# Designing a minibinder against UPF0102 protein DMG65_21140

The target is the bacterial UPF0102 protein DMG65_21140.

Target sequence: MSGRFVQLTIRALDSLTALLPRRNPSPRHLRTGVRGEEEAYFYLRRQGYVIIARNYRTPHSRSELDIVAWDGDTLCFIEVKTRTSRSYRPAEMAVDFDKQCDLSRVARAFMRKIAGQPPIRFDVLSVYLEPGLPPDITLFENAFTMR

Starting binder sequence: QEKNKSMTPAELRADGKELQKEIREAFNNGLTQTELKKILTYRYFLLSELIEYWDDDPDYLSVFVDSRSKLQTVALALHAGKSDEEIKEALAAL

Predicted complex (target, then binder):
């Protein structure tokens, strides 16, 4: 990713971001999910994703999109799941149908705010945190389809 | 909530025009269509958020609506896979 791209991205965003309400939640020291989402954010950035929204929701939604990011030309809606053990079963990474419906509704609202109709993907990013060790992160692409 | 009015609508329009010039120059000098698409999509998204948030202030609202409308042609061309020359032409028309 070129330095010109990064600088221009910052330039394109700074003055507009200042005009939006503050949306950063306070860090929660004892919440494993908050740490998992931060590690997911840094992992995706290291992998070359371009993150354009975090914790996006609409006034009427019961769920939020944890991370919205570009993977190349594909717009990804990424659900972050913090694992309770180093090993996992595929069922632990499943997003139940009601949640898929909620996330799909929020994703459609998001899509109305962007120009064009890029291909989209719903992913699950599994994060396992163990003190003193690097995070153990696995991305499951195409975890479910738009409902 | 108190809205941040440190920049006037006229100042926001001028800043947008300067940014458009910077983007055009970057694309003419090697910024890729993929990189341009990402920048414009994100800025379009922010403008969409601003249109919702500032819906009670017509002067600021008009700036955001006009700015988003200008980006739409370029963003759609990028998503349609238009040539570099077509994209340069769309950028020059901003």
């Amino acid at each position: 990713m070129s330095g010109r791209f990064v600088q221009l991205t910052i330039r394109a965003l700074d003055s507009l971001t200042a005009l939006l309400p503050r949306r950063n939640p306070s860090p929660r020291h004892l919440r494993t999910g908050v740490r998992g989402e931060e590690e997911a954010y840094f992992y995706l950035r290291r992998q070359g994703y371009v993150i354009i929204a975090r914790n996006y929701r609409t006034p009427h939604s019961r769920s939020e999109l944890d991370i919205v990011a570009w993977d190349g030309d594909t717009l990804c809606f990424i659900e972050v799941k913090t694992r309770t053990s180093r090993s996992y079963r595929p069922a632990e990474m499943a997003v139940d149908f009601d949640k898929q419906c909620d996330l799909s509704r929020v994703a459609r609202a998001f899509m109305r705010k962007i120009a064009g109709q890029p291909p989209i993907r719903f992913d699950v990013l599994s994060v396992y945190l163990e003190p003193g060790l690097p995070p153990d992160i696995t991305l499951f692409e195409n975890a479910f389809t738009m409902r | 909530q108190e809205k941040n009015k440190s920049m006037t609508p006229a100042e926001l329009r001028a800043d947008g025009k300067e940014l458009q010039k910077e983007i055009r120059e970057a694309f003419n000098n090697g910024l890729t269509q993929t990189e341009l698409k990402k920048i414009l999509t994100y800025r379009y998204f922010l403008l969409s958020e601003l249109i919702e948030y500032w819906d009670d202030d017509p002067d600021y609202l008009s700036v955001f609506v006009d700015s988003r409308s200008k980006l739409q042609t370029v963003a759609l061309a990028l998503h349609a896979g238009k040539s570099d020359e077509e994209i340069k032409e769309a950028l020059a028309a901003l």

All structures and binding effects described here are computed estimates, and none has been tested by experiment.

## Trial 1: K38Q

K38Q is predicted to impair binding relative to the starting design, our first baseline. Lys38, in the binder's second helix, lies against target Phe5, Val50 and Trp70. With glutamine there, the binder cannot be placed reliably on the target, so there are no new contacts to explain the loss. The baseline stays.

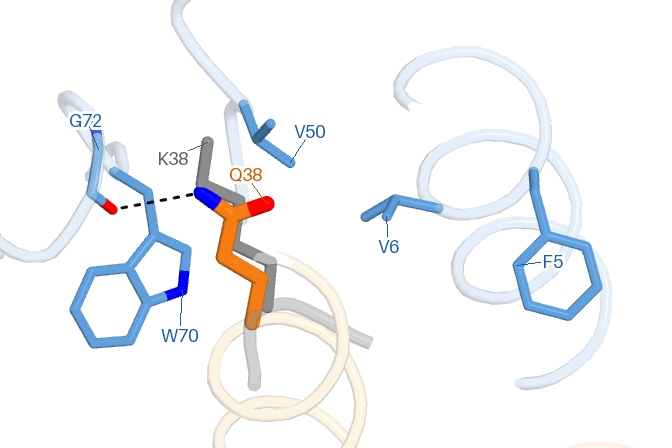
K38Q near target Phe5, Val50, Trp70 and Gly72, with the old side chain gray, the new one orange and target residues blue. The close-ups each come from a single predicted structure, whose polar contacts are dashed; the discussion ignores those that don't recur across predictions.

## Trial 2: E35D/L46I/L50S

E35D/L46I/L50S, all in helix 2, leaves computed binding about level. Binder Asp35 still meets target Phe5 but lacks the glutamate's hydrogen bond to Ser2. Binder Ile46 covers target Leu13 and Leu16 as leucine did. The small Ser50 gives up most of the binder's contact from this position with target Leu16, Leu19 and Leu20.

Meanwhile, binder Met7, Tyr42 and Phe64 pick up target Ser15, Thr9 and Leu16, respectively. Gains may offset losses, though the individual effects cannot be separated. The mutations are not kept.

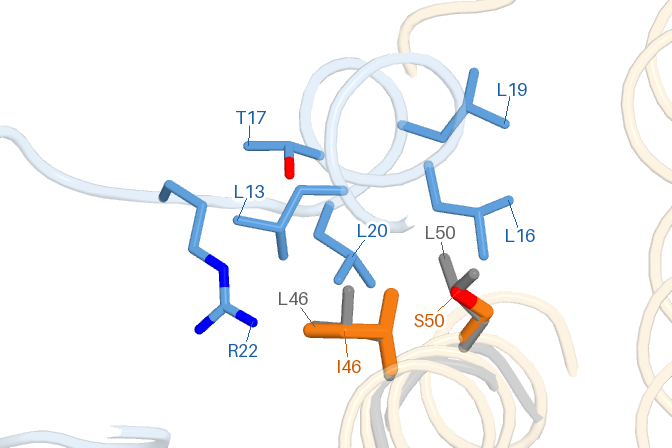
L46I and L50S beside target Leu13, Leu16, Leu19 and Leu20.

## Trial 3: N4L/T41W/H79W

N4L/T41W/H79W is predicted to destabilize the complex severely. In the baseline, binder Asn4 in the N-terminal loop and His79 in helix 3 hydrogen-bond to the target backbone at Ala18 and Ala115, respectively. Binder Thr41, in helix 2, fits against target Trp70 and Ile114.

The variant has no dependable bound arrangement. Lost hydrogen bonds or crowding by tryptophan could be responsible, but no single mutation can be blamed, and all three are dropped.

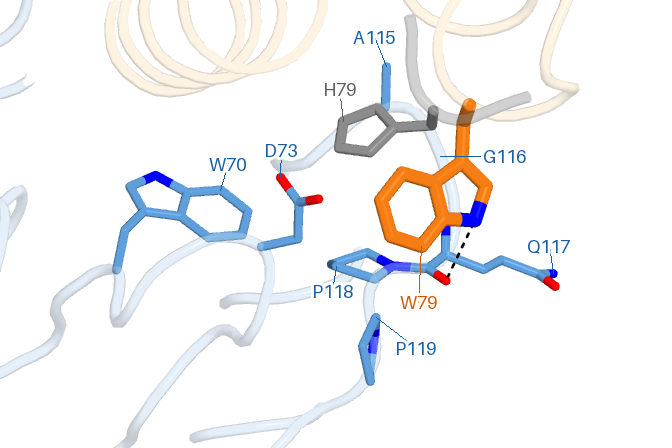
H79W with target Trp70, Asp73 and the loop from Ala115 to Pro119.

## Trial 4: Y42I

With Y42I, computed binding goes up sharply. This helix 2 position touches target Leu13 and Ile52 both before and after, so the identity of its partners does not explain the gain. A plausible inference is that compact, nonpolar isoleucine fits this hydrophobic patch better than a large ring bearing a hydroxyl. The Y42I variant becomes the baseline.

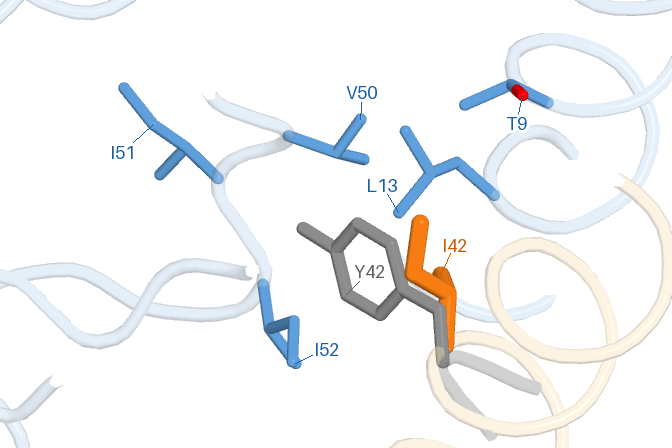
Y42I among target Thr9, Leu13, Val50 and Ile52.

## Trial 5: N29D

N29D makes no appreciable difference to predicted binding. Asn29, at the end of the binder's first helix, has no consistent target partner, whereas aspartate rests against target Arg4 and forms a salt bridge with it. Binder Lys38 also gains a hydrogen bond to the backbone of target Gly72. The new charge pair may only just repay the cost of shedding water. The baseline is unchanged.

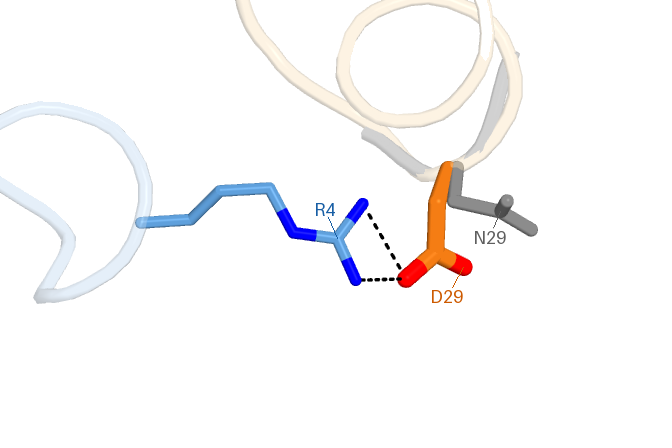
N29D next to target Arg4.

## Trial 6: W54H

The W54H variant is inferior by the score. Binder Trp54, in helix 2, both lies against target Leu19 and hydrogen-bonds to its backbone. Histidine preserves the bond but loses the packing. Binder Tyr53 also leaves target Leu20, while binder Met7 gains target Ser15. The broad indole surface seems to supply something the hydrogen bond alone cannot, and Trp54 stays.

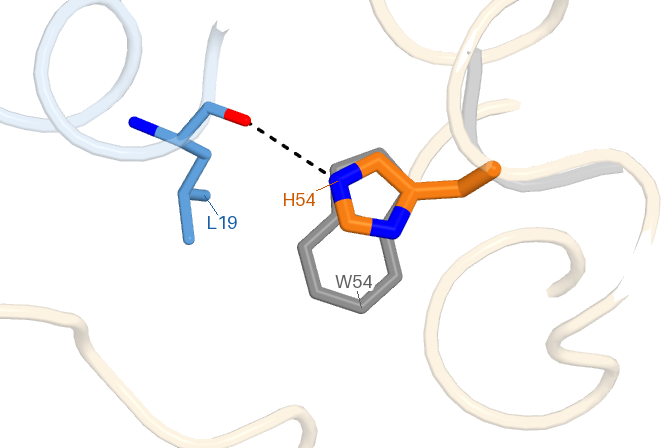
W54H alongside target Leu19.

## Trial 7: Y53K

Y53K is predicted to impair binding greatly. The ring of binder Tyr53, in helix 2, covers Leu20 and Pro21 in a target loop. Lysine retains only Pro21, and binder Glu49 loses touch with target Leu20 as well. A flexible, charged chain is probably a poor cover for this nonpolar surface. Tyrosine is retained.

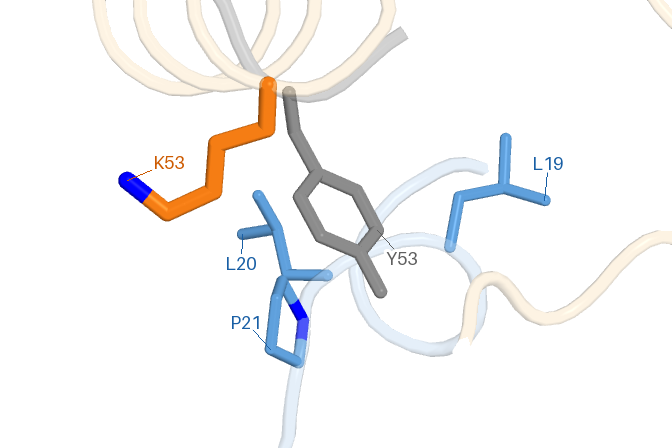
Y53K facing target Leu19, Leu20 and Pro21.

## Trial 8: E18D/N29D/L46M

E18D/N29D/L46M is predicted to stabilize the complex. In binder helix 1, position 18 only grazes target Arg11 with either acid, and Asp29 now just brushes target Arg4. In helix 2, Met46 keeps target Leu13 and Leu16 and extends to Leu20. Binder Ile42 gains target Ala12, and binder Arg43 forms a hydrogen bond to target Ser15.

Methionine's longer reach is an attractive explanation, especially as N29D alone was neutral, but L46M is not tested by itself. All three mutations join Y42I in the baseline.

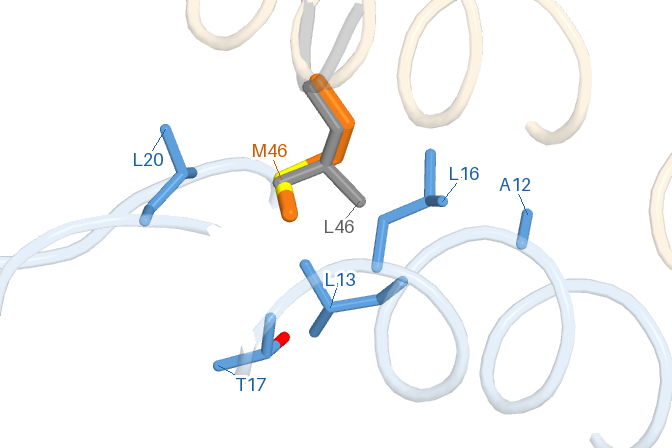
L46M with target Ala12, Leu13, Leu16, Thr17 and Leu20.

## Trial 9: G30I

Computed binding goes down steeply with G30I. Binder Gly30 sits in the loop between helices 1 and 2 and makes no lasting target contact, and the variant's position on the target is uncertain. Contacts therefore offer no explanation. Glycine allows backbone angles that β-branched isoleucine disfavors, so the turn itself may be disturbed. The baseline keeps Gly30.

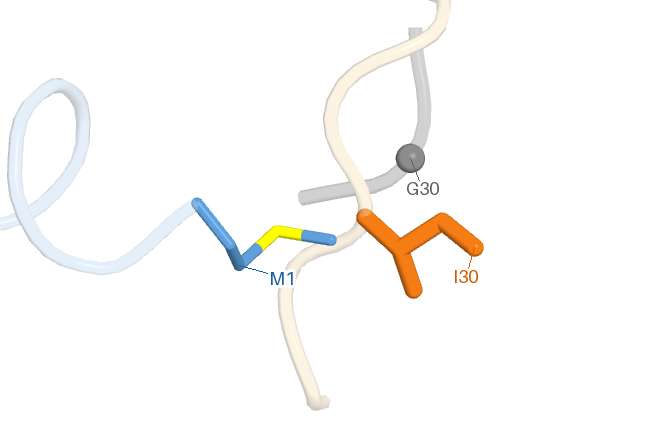
G30I near target Met1, with the variant superimposed on the baseline's pose.

## Trial 10: A26D

A26D gives a design that is far inferior by the score. Binder Ala26, in helix 1, touches target Arg4. Aspartate keeps that contact and adds target Leu8, but forms no salt bridge. Binder Ile23 and Leu31 also gain target Leu8, and the backbone of binder Asp29 hydrogen-bonds to target Arg4, while binder Ile42 loses target Ala12.

The added contacts are misleading here, perhaps because a carboxylate is being partly buried beside a leucine. Alanine stays.

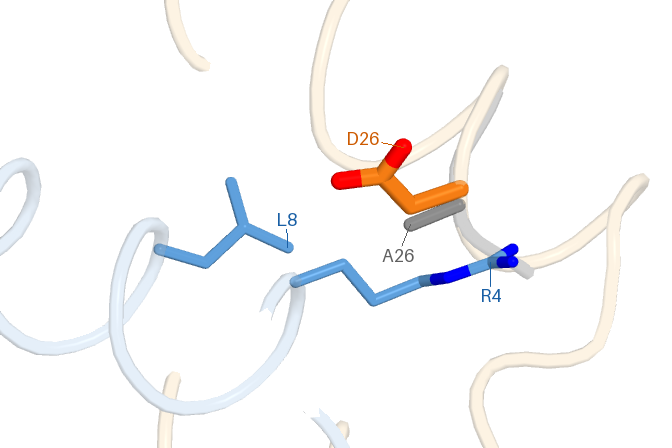
A26D beside target Arg4 and Leu8.

## Trial 11: L50M

L50M is predicted to be roughly neutral. In helix 2, methionine meets the same target residues as leucine: Leu16, Leu19 and Leu20. Binder Lys38 gains a hydrogen bond to the backbone of target Gly72, but binder Lys37 loses its salt bridge to target Asp73 and binder Met46 loses target Leu20. Together with trial 2, this suggests that position 50 is tolerant. The mutation is not adopted.

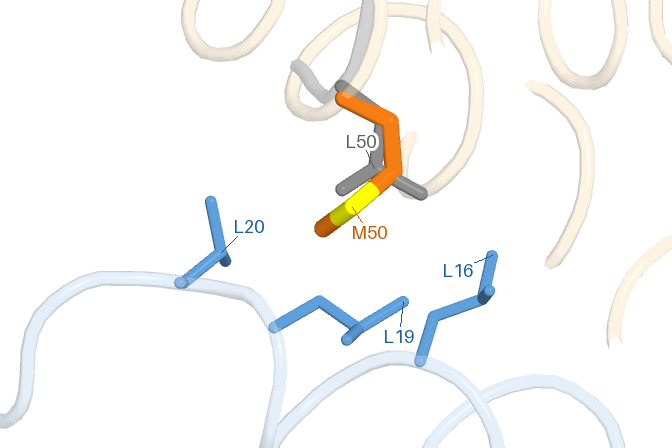
L50M against target Leu16, Leu19 and Leu20.

## Trial 12: E35L

E35L is predicted to destabilize the complex strongly. Either side chain, early in helix 2, contacts target Phe5. Elsewhere, binder Phe45 gains target Ile114 and binder Ile42 loses target Ala12, small shifts that hardly account for so large an effect. Since aspartate was tolerated within trial 2, this position may favor an acidic, or at least polar, group. Glu35 remains in the binder.

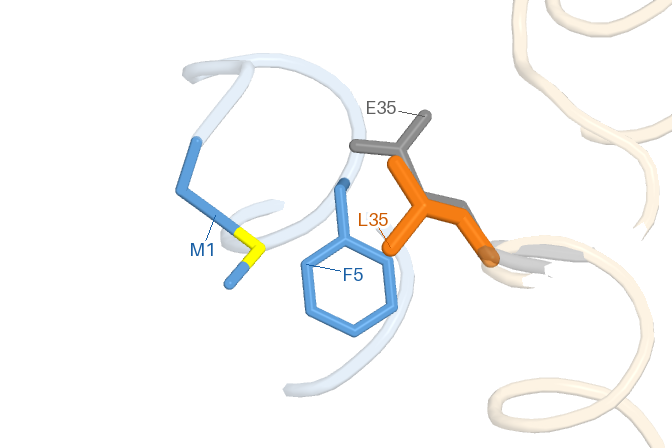
E35L near target Met1 and Phe5.

## Trial 13: M46F

With M46F, computed binding goes down. Binder Met46 spans target Leu13, Leu16 and Leu20, whereas phenylalanine misses Leu16, and binder Ile42 loses target Ala12. Leucine, isoleucine and methionine have all been accommodated here, so a rigid ring probably follows this row of leucines less well than an aliphatic chain. Methionine is kept.

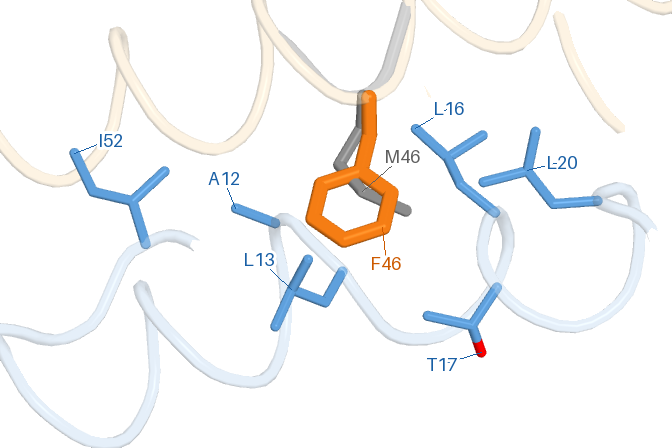
M46F among target Ala12, Leu13, Leu16, Leu20 and Ile52.

## Trial 14: K38Q

K38Q, applied to the current baseline, is predicted to improve binding. Glutamine preserves lysine's packing with target Phe5, Val50 and Trp70, and replaces a simple contact with target Gly72 by a hydrogen bond to its backbone. Binder Thr34 also settles against target Gly72 and Asp73, suggesting that the amide helps seat helix 2 against this loop.

The same mutation was unfavorable in trial 1, before Y42I and E18D/N29D/L46M were present, so its predicted effect depends on the rest of the binder. This time it enters the baseline.

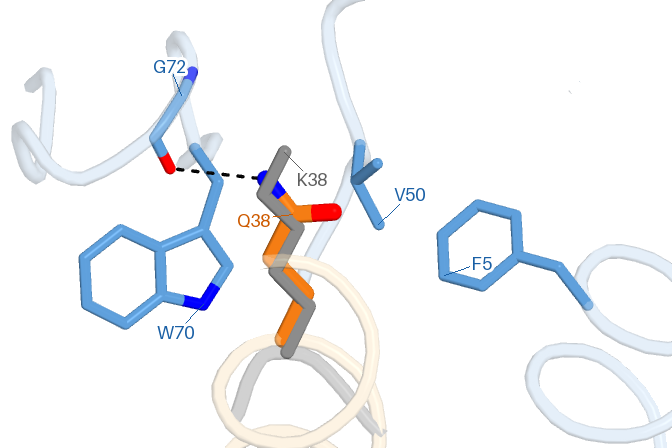
K38Q with target Phe5, Val50, Trp70 and Gly72.

## Trial 15: R43E

By the score, R43E is inferior to the baseline. Binder Arg43, in helix 2, stretches along target Ala12 and Leu16 and hydrogen-bonds to Ser15. Glutamate only skims the first two and loses the bond, and binder Glu49 stops packing against target Lys113. Arginine's length and hydrogen-bond donors probably both help, though the charge reversal may also count. The mutation is discarded.

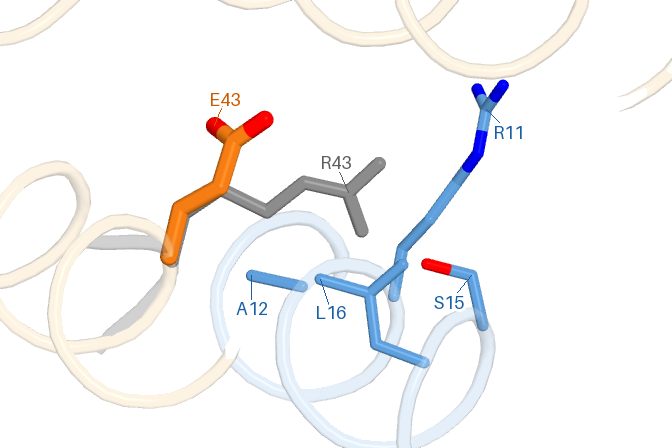
R43E opposite target Arg11, Ala12, Ser15 and Leu16.

## Trial 16: E52N

E52N is predicted to impair binding. Binder Glu52, in helix 2, makes a salt bridge with target Lys113, which the shorter, neutral asparagine scarcely reaches. Binder Ile42 also loses contact with target Thr9. The missing charge pair is the likeliest cause, and comparison with trial 5 suggests that salt bridges differ in value from site to site. Glutamate stays.

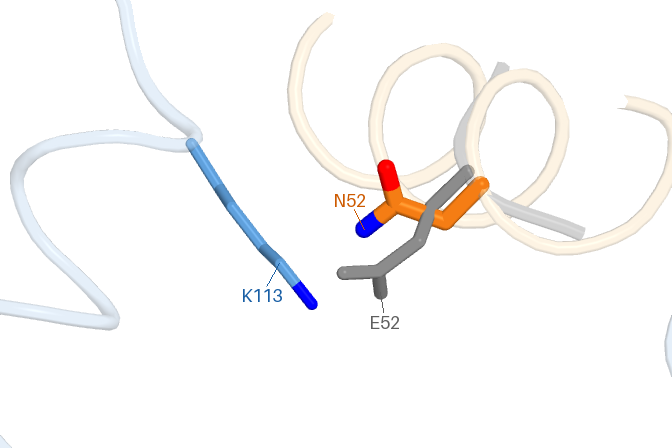
E52N next to target Lys113.

## Trial 17: Q1V

Computed binding holds about steady with Q1V. Neither glutamine nor valine at the binder's N-terminus engages the target consistently, which fits the neutral result. Binder Glu49 loses its packing against target Lys113 at no evident cost, suggesting that this loss was not the main problem in trial 15. The baseline stands.

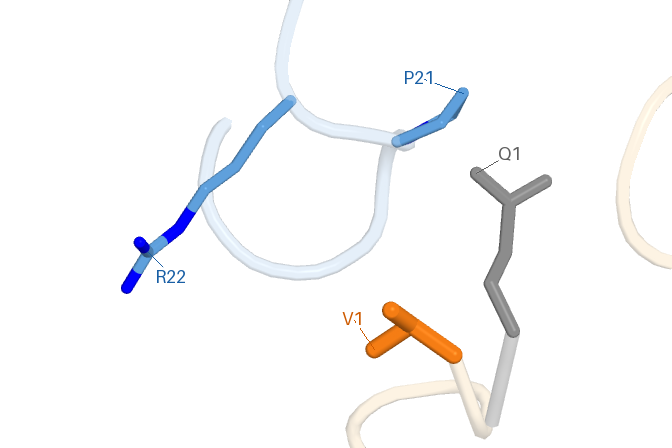
Q1V with target Pro21 and Arg22.

## The final design

The best design overall is the trial 14 variant, carrying E18D/N29D/K38Q/Y42I/L46M. It is predicted to bind far better than the starting design, and its interface is modeled with confidence.

Final binder sequence: QEKNKSMTPAELRADGKDLQKEIREAFNDGLTQTELKQILTIRYFMLSELIEYWDDDPDYLSVFVDSRSKLQTVALALHAGKSDEEIKEALAAL

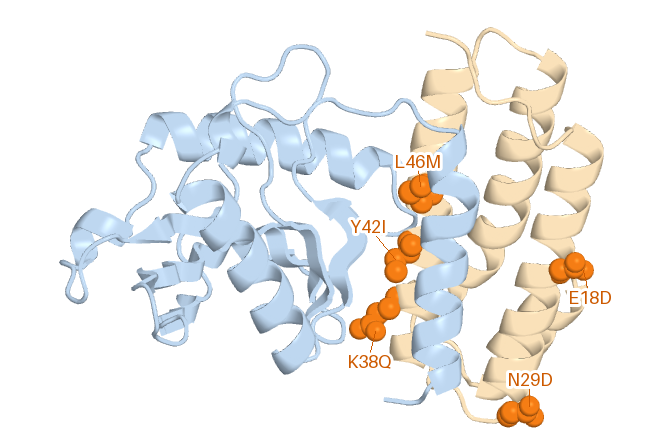
The whole final complex, with the target pale blue, the binder pale orange and side chains that differ from the start as orange spheres.

## What this target wants from a binder

The predictions favor a binder whose second helix lays nonpolar side chains along target Leu13, Leu16, Leu19, Leu20 and Ile52. Isoleucine at binder position 42 gives the clearest single gain. Position 46 suits an aliphatic chain, with methionine favored as part of a combination. Large aromatics are preferred at 53 and 54, while position 50 appears more forgiving.

Around this core, the models favor binder Arg43 reaching target Ser15, binder Glu52 pairing with target Lys113, and an acidic residue at binder position 35. Binder Gln38, bonded to the backbone of target Gly72, helps only in the later background. The final model also pairs binder Asp15 and Glu22 with target Arg11 and sets binder Phe45 against target Tyr56 and Phe110, although no trial varies these positions.

The predictions disfavor aspartate at binder position 26, isoleucine in place of the loop glycine at 30, leucine at 35, charge reversal at 43, phenylalanine at 46, and the combination N4L/T41W/H79W.